# Tuning a nanobody against a ubiquitin-like domain

The starting design is a 119-residue nanobody directed at a ubiquitin-like domain-containing protein from Percomorphaceae fishes.

Target sequence: MGKIYQVVVHGLRGEKMVVDLCNTDEQFKNMTVLQLKEKIGERLPETTGEDALRLIFTDKMLDGNDGLLSVYGIQHMSVIHMVVKVPGGLTA

Starting nanobody: QVQLVESGGGLVQAGGSLRLSCAASGITSSIDNIGWYRQAPGKERELVAGIIIYDGFTYYADSVKGRFTISRDNAKNTVYLQMNSLKPEDTAVYYCAASVYGETLKGYWGQGTQVTVSS

Backbone model:
């Protein structure tokens, strides 16, 4: 029986979604923030791309796409907060 | 529609403090996330701090952690940024910005308030 690594993603309105990441320790050790964003993006409407996501784990923003999840301390069933970046800049 | 108005900017010596306010008006019940951004001359606009309205979860850029605190009034129409231990590199125009449910392609931005930190 393979081990499955998952995280729980919290949306802006209290939505919770369990996202499957991978099924080996080696895959998880090498998983990056970009790959996490891609997995989350598979569960979102097509108009929300991974470059529009800001992910937060505990008090850490996951801003470096090449950063490893394990280095941030993310584990199986860790809770990730997801916000969509505010687009634009001069409209008000 | 949502309108955002910042206030509280000014000139302050390094080591000092300022408190910025962001007053929201219009259809504010649809705001999901509100945050503070800043833009220094010649640099790109960067996130400083944000708050998720639903549960009050706050998040910060590494450069301001431990020095800045974002908070929200219980009335839910005003968000604050308390800036302590200010440094010259915090000098920027500070913007309040909000995302609205169902409008992922549209952001609401205030006019900005200047913060200048002298050495």
């Amino acid at each position: 029986m393979g081990k499955i690594y998952q995280v729980v993603v919290h949306g802006l309105r209290g939505e919770k979604m369990v996202v499957d990441l991978c099924n080996t320790d080696e895959q998880f050790k090498n998983m990056t923030v970009l790959q996490l964003k891609e997995k989350i993006g598979e569960r979102l409407p097509e108009t929300t791309g991974e470059d529009a996501l800001r992910l937060i784990f505990t008090d850490k923003m996951l801003d470096g796409n090449d950063g490893l999840l394990s280095v941030y301390g993310i584990q199986h069933m860790s809770v990730i907060h997801m916000v969509v970046k505010v687009p634009g800049g001069l409209t008000a | 529609q949502v309108q955002l108005v910042e206030s509280g900017g000014g000139l302050v010596q390094a080591g000092g403090s300022l408190r910025l306010s962001c007053a929201a008006s219009g259809i504010t019940s649809s705001i999901d996330n509100i945050g503070w951004y800043r833009q220094a001359p010649g640099k790109e606009r960067e996130l400083v701090a944000g708050i998720i309205i639903y549960d009050g979860f706050t998040y910060y850029a590494d450069s301001v952690k431990g020095r800045f605190t974002i908070s929200r009034d219980n009335a839910k129409n005003t968000v604050y940024l308390q800036m302590n231990s200010l440094k010259p590199e915090d000098t920027a125009v500070y913007y309040c910005a909000a995302s609205v449910y169902g409008e992922t392609l549209k952001g609401y931005w205030g006019q900005g308030t200047q913060v200048t930190v002298s050495s």

The nanobody sits across the target's strands and neighbouring loops. In CDR2, I52 rests on target L12 and V83, Y54 on target R13 and G14, F57 on target I56 and H81, and Y59 on target R54, I56 and V83. CDR1 holds target R13 through a salt bridge from D32 and a backbone hydrogen bond from S30, while binder A97 and W109 cover target V86.

Every structure and binding outcome here is predicted by computation rather than measured. Numbering runs sequentially along each chain, not by an antibody scheme. Each mutant is built on, and compared with, the best design so far.

## S29V/I52D/Y54R/A98T

With S29V/I52D/Y54R/A98T, the modelled interaction gets much weaker, and no reliable pose emerges. I52D puts a carboxylate where isoleucine touched the hydrophobic target residues L12 and V83, and Y54R brings a positive charge toward target R13. Either could be costly, though the four mutations cannot be separated.

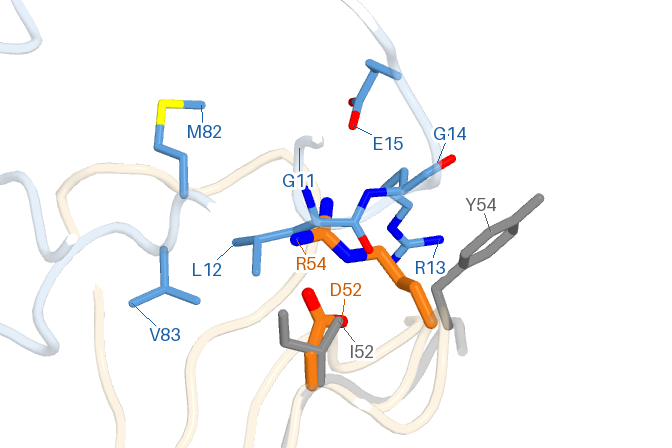
I52D/Y54R laid onto the earlier pose near target L12, R13 and V83, with old side chains gray, new ones orange and target residues blue. Only one of the repeated predictions is pictured each time, with dashes for its possible hydrogen bonds; the discussion ignores those that don't recur across predictions.

## D55P/Y59F/A98L/G107R

D55P/Y59F/A98L/G107R is predicted to be severely damaging, leaving the binding mode uncertain. Only Y59 had substantial contacts, with target R54, I56 and V83, and phenylalanine keeps its ring. The missing hydroxyl may matter, but so may a proline constraining CDR2 or extra bulk near target V86.

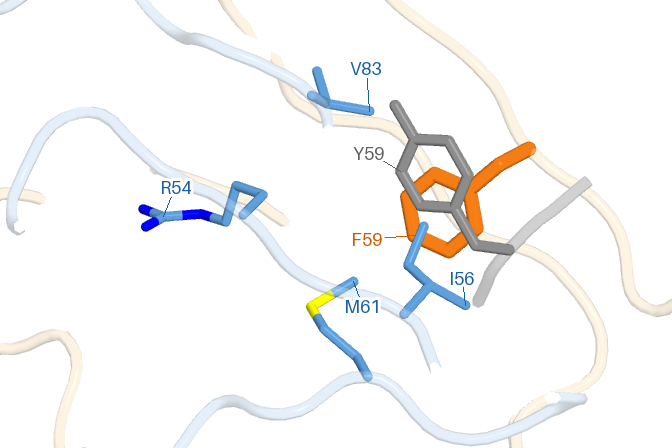
Y59F beside target R54, I56, M61 and V83.

## F57T/Y108I

F57T/Y108I is predicted to be tolerated, without a gain, and is not kept. T57 gives up the ring's contact with target I56 but hydrogen-bonds to target H81, as binder D55 now does. I108 loses a marginal contact with target V86. New polar interactions may offset packing lost here and at target L12 and V83.

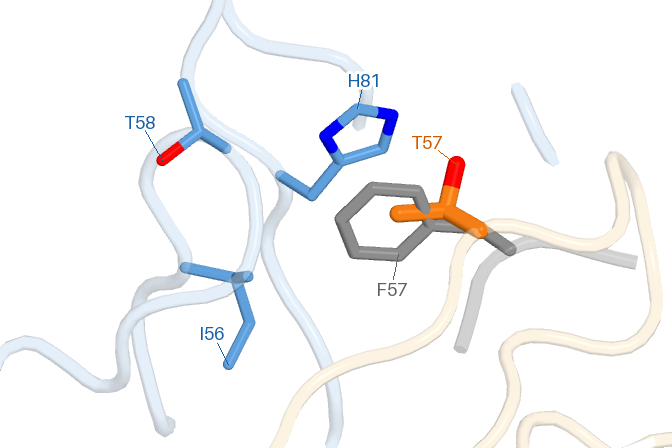
F57T with target I56, T58 and H81.

## F57Y/Y59E

The pair F57Y/Y59E is predicted to destabilize the complex greatly, and the nanobody cannot be placed with confidence. F57Y only adds a hydroxyl near target H81. Y59E is the likelier culprit, since it replaces a ring covering target I56 and V83 with a charge, for which nearby target R54 apparently does not compensate.

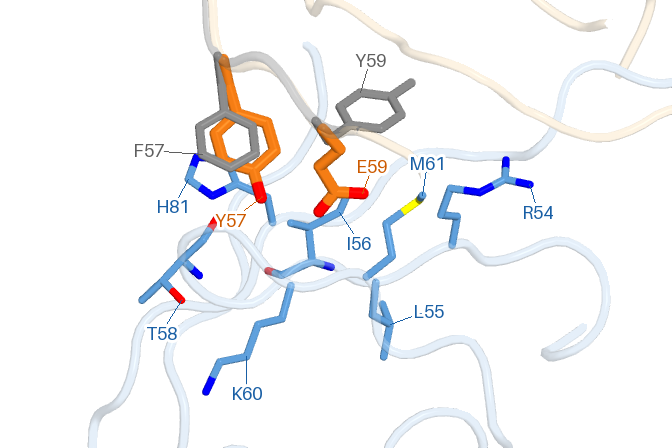
F57Y/Y59E laid onto the earlier pose near target R54, I56 and H81.

## S99E/G107D

S99E/G107D is predicted to be very harmful and yields no dependable pose. Both original residues are small and only graze the target, S99 at target L12 and V86, G107 at target V86 and P87. Carboxylates here would probably shed water without finding a charged partner.

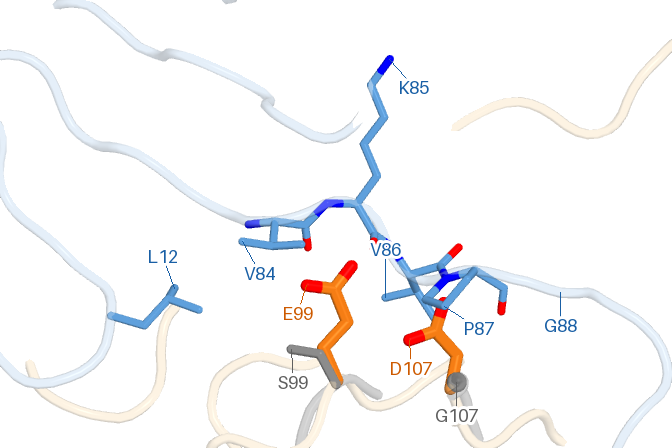
S99E/G107D laid onto the earlier pose near target L12, V86 and P87.

## S30T/I31F/A98V/Y101M

The modelled interaction stays about the same with S30T/I31F/A98V/Y101M, so the starting design remains the best so far. Position 30 loses its backbone hydrogen bond to target R13, and M101 makes one in place of the tyrosine's packing. F31 has no stable contact, V98 still skims target V86, and binder L105 settles onto target V84 and P87. Gains and losses seem to cancel.

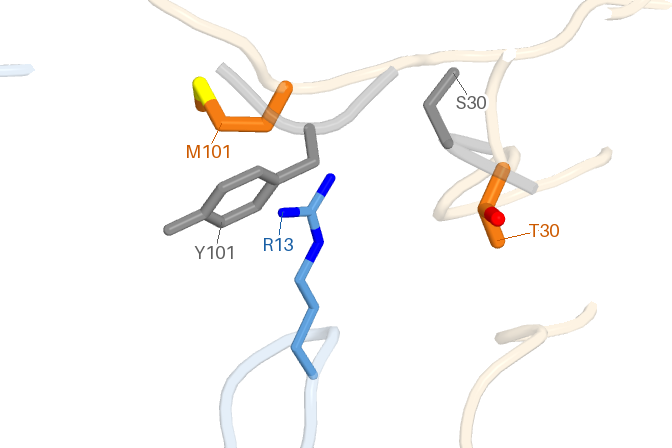
Y101M and S30T around target R13.

## D55E/S99K

D55E/S99K makes the modelled interaction far weaker, with no trustworthy pose. D55E conserves the charge at a light contact with target H81. Suspicion falls more on S99K: both charges at this position have now appeared in poor mutants, suggesting that the space beside target L12 and V86 disfavors long, charged side chains.

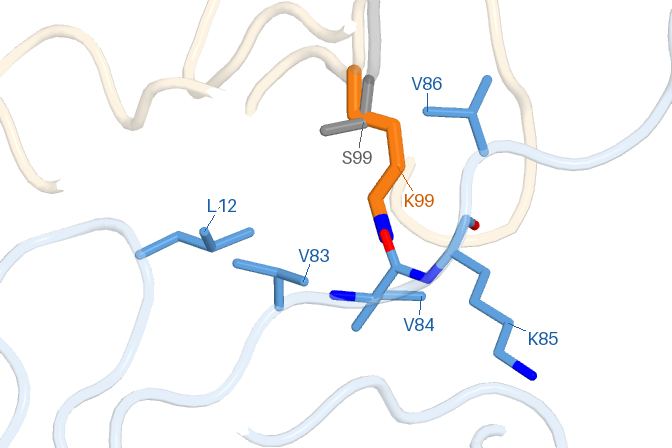
S99K laid onto the earlier pose near target L12, V84 and V86.

## F57L/G107N

F57L/G107N is predicted to be harmful. L57 keeps contact with target H81 but no longer reaches target I56, while N107 now leans on target V86. Further away, target R13 loses its bonds to binder S30 and D32, and binder I52 leaves target L12. The new contacts apparently fail to cover these losses.

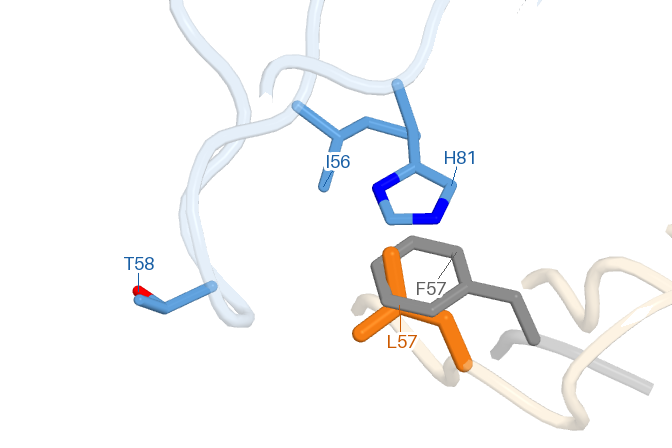
F57L with target I56, T58 and H81.

## Y54N/S99F

Y54N/S99F is predicted to be highly damaging, and its pose is unresolved. N54 removes the ring lying against target R13 and G14, while F99 adds a ring where serine sat near target L12 and V86. Lost packing, crowding or both could be responsible.

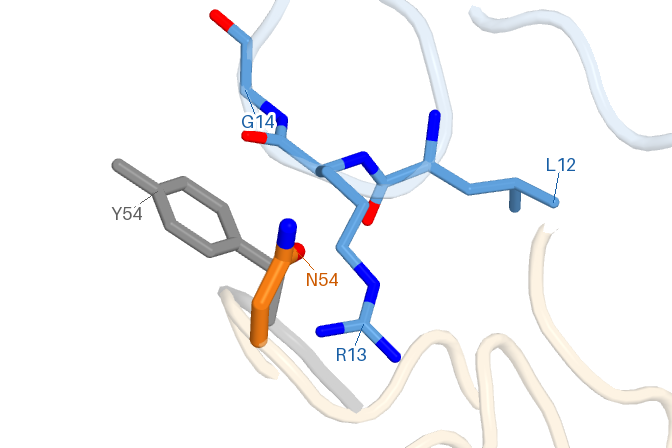
Y54N laid onto the earlier pose beside target L12, R13 and G14.

## F57S/Y59M/G107L/Y108Q

Together, F57S/Y59M/G107L/Y108Q are predicted to destabilize the complex severely. No clear pose remains to inspect, but both aromatic rings over target I56 are gone, and a small serine and flexible methionine probably cannot replace their surface. The other two mutations, near target V86, may add to the cost.

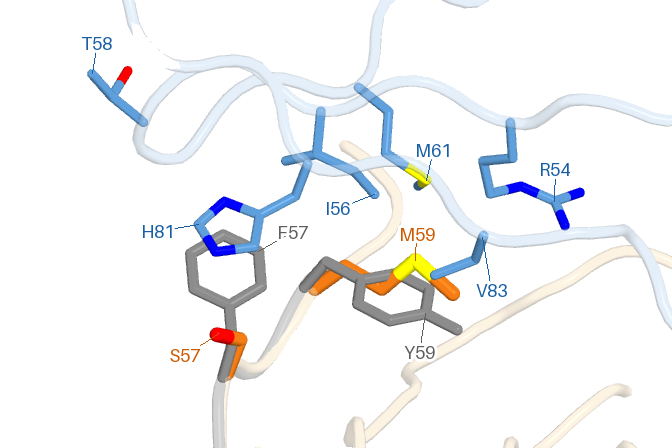
Y59M and F57S laid onto the earlier pose near target R54, I56, H81 and V83.

## S99A/L105V

With S99A/L105V, the modelled interaction gets stronger, making this the best design so far. Glancing contacts become real packing: A99 against target V86, and V105 against target V84 and P87. Binder Y37 also reaches target V86, and binder N33 hydrogen-bonds to the backbone of target V84, although S30 and D32 lose their bonds to target R13.

Compact nonpolar side chains plausibly let CDR3 fit this hydrophobic patch more closely. That agrees with the poor mutants carrying larger residues at 99, but neither mutation is tested alone.

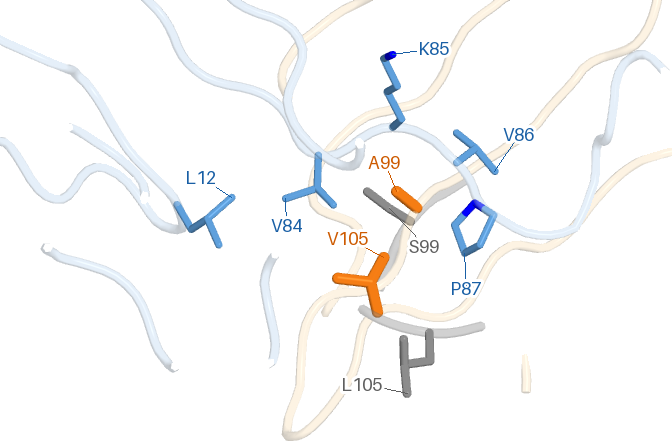
S99A/L105V with target L12, V84, V86 and P87.

## I52Q/G107K

Adding I52Q/G107K is predicted to be very damaging, with no convincing pose. In the best design so far, I52 lies against target H81 and V83, where a polar amide is probably a poor substitute. K107 also introduces a long, charged chain where glycine just brushed target V86 and P87.

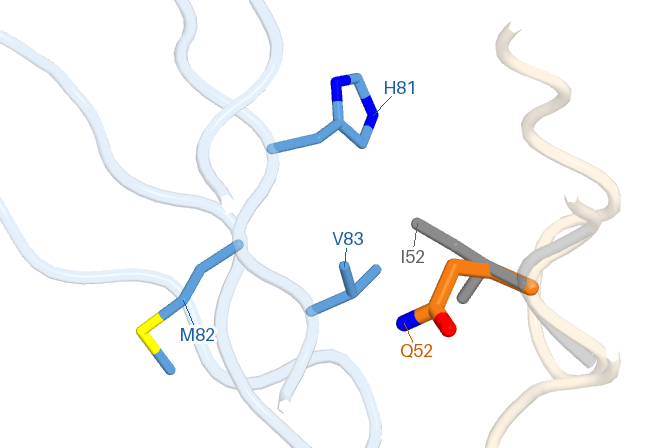
I52Q laid onto the earlier pose near target H81, M82 and V83.

## N33I/E103G

N33I/E103G is predicted to be advantageous and is carried forward with S99A/L105V. I33 trades a hydrogen bond to the backbone of target V84 for packing against that residue. E103 had no lasting contact, whereas the backbone of G103 hydrogen-bonds to target T47 and T48, perhaps because glycine lets the loop turn more freely.

Binder D32 regains its salt bridge to target R13, and Y37 bonds to the backbone of target V86, while A99 loses its packing there. Either mutation could drive the gain.

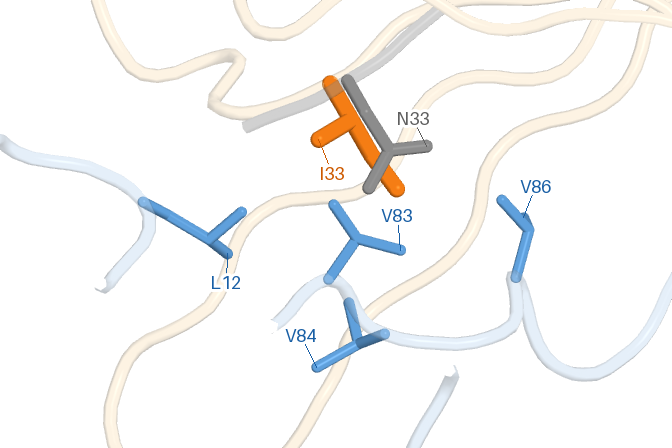
N33I among target L12, V83, V84 and V86.

## Y54L/A98I

The modelled interaction gets much weaker with Y54L/A98I. L54 still touches target R13 but loses target G14, suggesting that a flat ring suits this loop better than a branched chain. I98 remains marginal at target V86, yet binder Y37 loses its hydrogen bond there. These modest contact changes do not fully explain so large a drop.

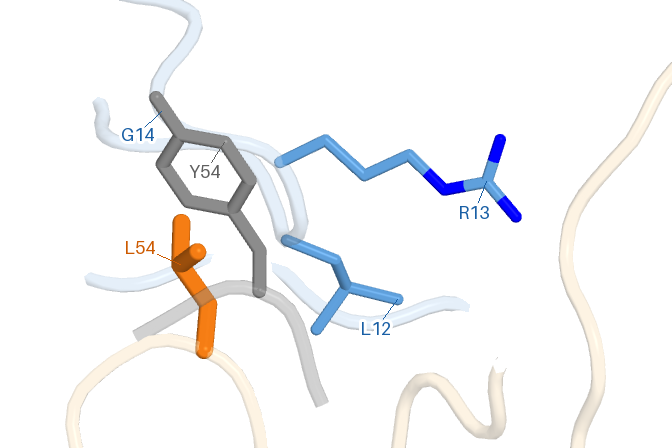
Y54L beside target L12, R13 and G14.

## I53M/G102D/V105L/K106R

I53M/G102D/V105L/K106R is predicted to stabilize the complex, and all four mutations are kept. Positions 53 and 102 make no persistent target contact before or after, and R106 grazes target P87 as lysine did. The restored L105 covers target V84 and P87 like valine, so valine is not essential there.

Binder I33 shifts from target V84 to target L12 and V83. An indirect effect on loop shape is possible, but the mutated residues' own contacts do not explain the gain.

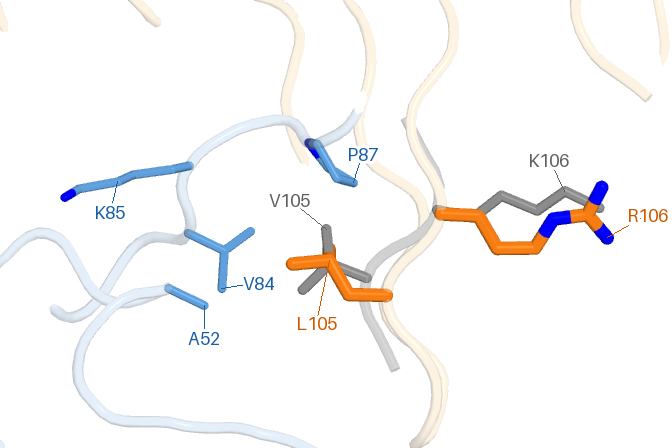
V105L and K106R near target V84, K85 and P87.

## I33F/I52Y/Y101Q/G103D

I33F/I52Y/Y101Q/G103D is predicted to be strongly harmful and gives no reliable pose. The two isoleucines shared target L12 and V83, where two aromatic rings may not fit. The mutant also removes Y101, which touched target L12 and hydrogen-bonded to target T48, and the glycine whose backbone bonded to target T47.

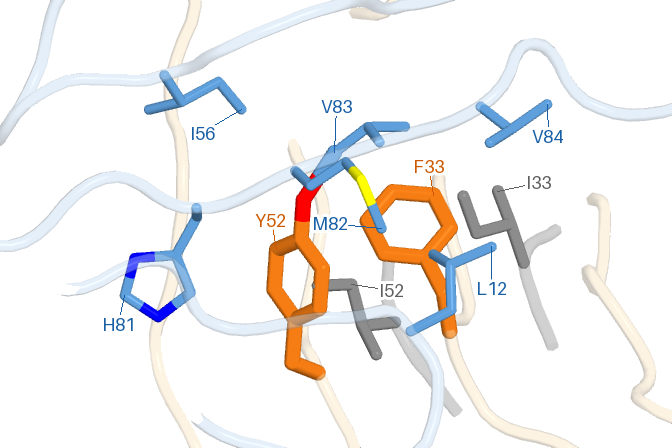
I52Y and I33F near target L12, H81 and V83.

## A97E/G103S/G107N/Y108E

With A97E/G103S/G107N/Y108E, the modelled interaction gets far weaker and the pose shifts. E97 loses alanine's packing on target V86, E108 loses a faint contact there, and S103 lacks glycine's bond to target T47. N107 does meet target V86, but binder Y37 lets go of it. New negative charge beside this hydrophobic residue is a plausible cause.

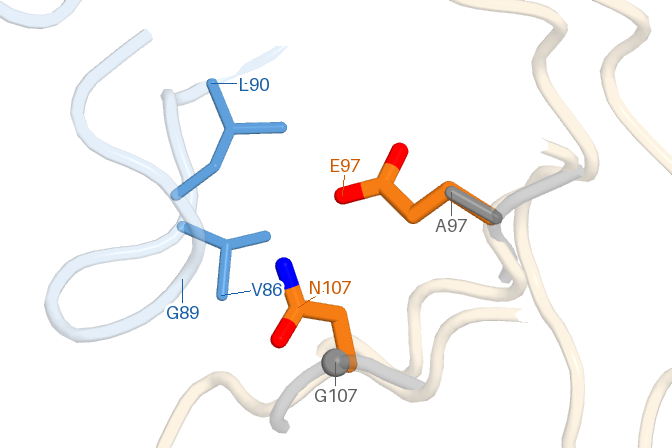
G107N and A97E near target V86, G89 and L90, with the old binder laid onto the new pose.

## The final design

The best design overall comes from the I53M/G102D/V105L/K106R step and differs from the start by N33I/I53M/S99A/G102D/E103G/K106R. Its modelled interaction is much stronger than the starting design's, and its interface is predicted with confidence.

Final nanobody: QVQLVESGGGLVQAGGSLRLSCAASGITSSIDIIGWYRQAPGKERELVAGIIMYDGFTYYADSVKGRFTISRDNAKNTVYLQMNSLKPEDTAVYYCAAAVYDGTLRGYWGQGTQVTVSS

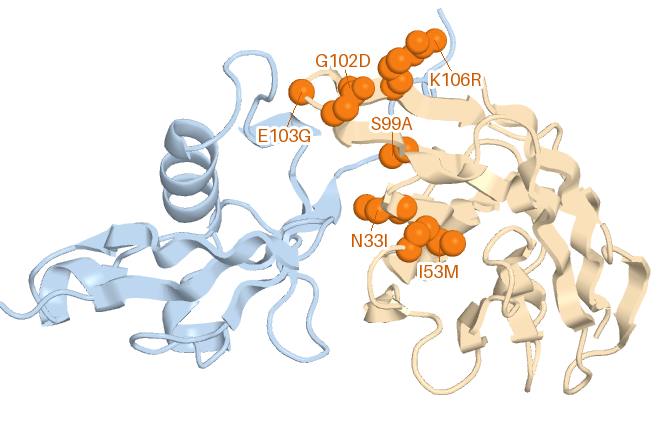
The final complex, with the target pale blue, the binder pale orange and side chains that differ from the start as orange spheres.

## What this target wants from a binder

The predictions favor a closely fitted hydrophobic centre. Aliphatic I33 and I52 cover target L12 and V83, leucine or valine at 105 meets target V84 and P87, and small A97 joins Y37 and W109 around target V86. They also favor tyrosine at 54, against target R13 and G14, and at 59, across target R54, I56 and V83. Position 57 seems more forgiving, since threonine is tolerated in one mutant.

Around this centre, the favored polar groups have specific partners. Binder D32 pairs with target R13, Y101 with target T48, and the G103 backbone with target T47, while binder Y37, K65 and W109 bond to the target's backbone.

The predictions argue against charge or bulk at binder positions 97, 99 and 107, polar or aromatic replacements for I52, and loss of either CDR2 tyrosine. Because every mutant combines mutations, these preferences are inferences from recurring patterns.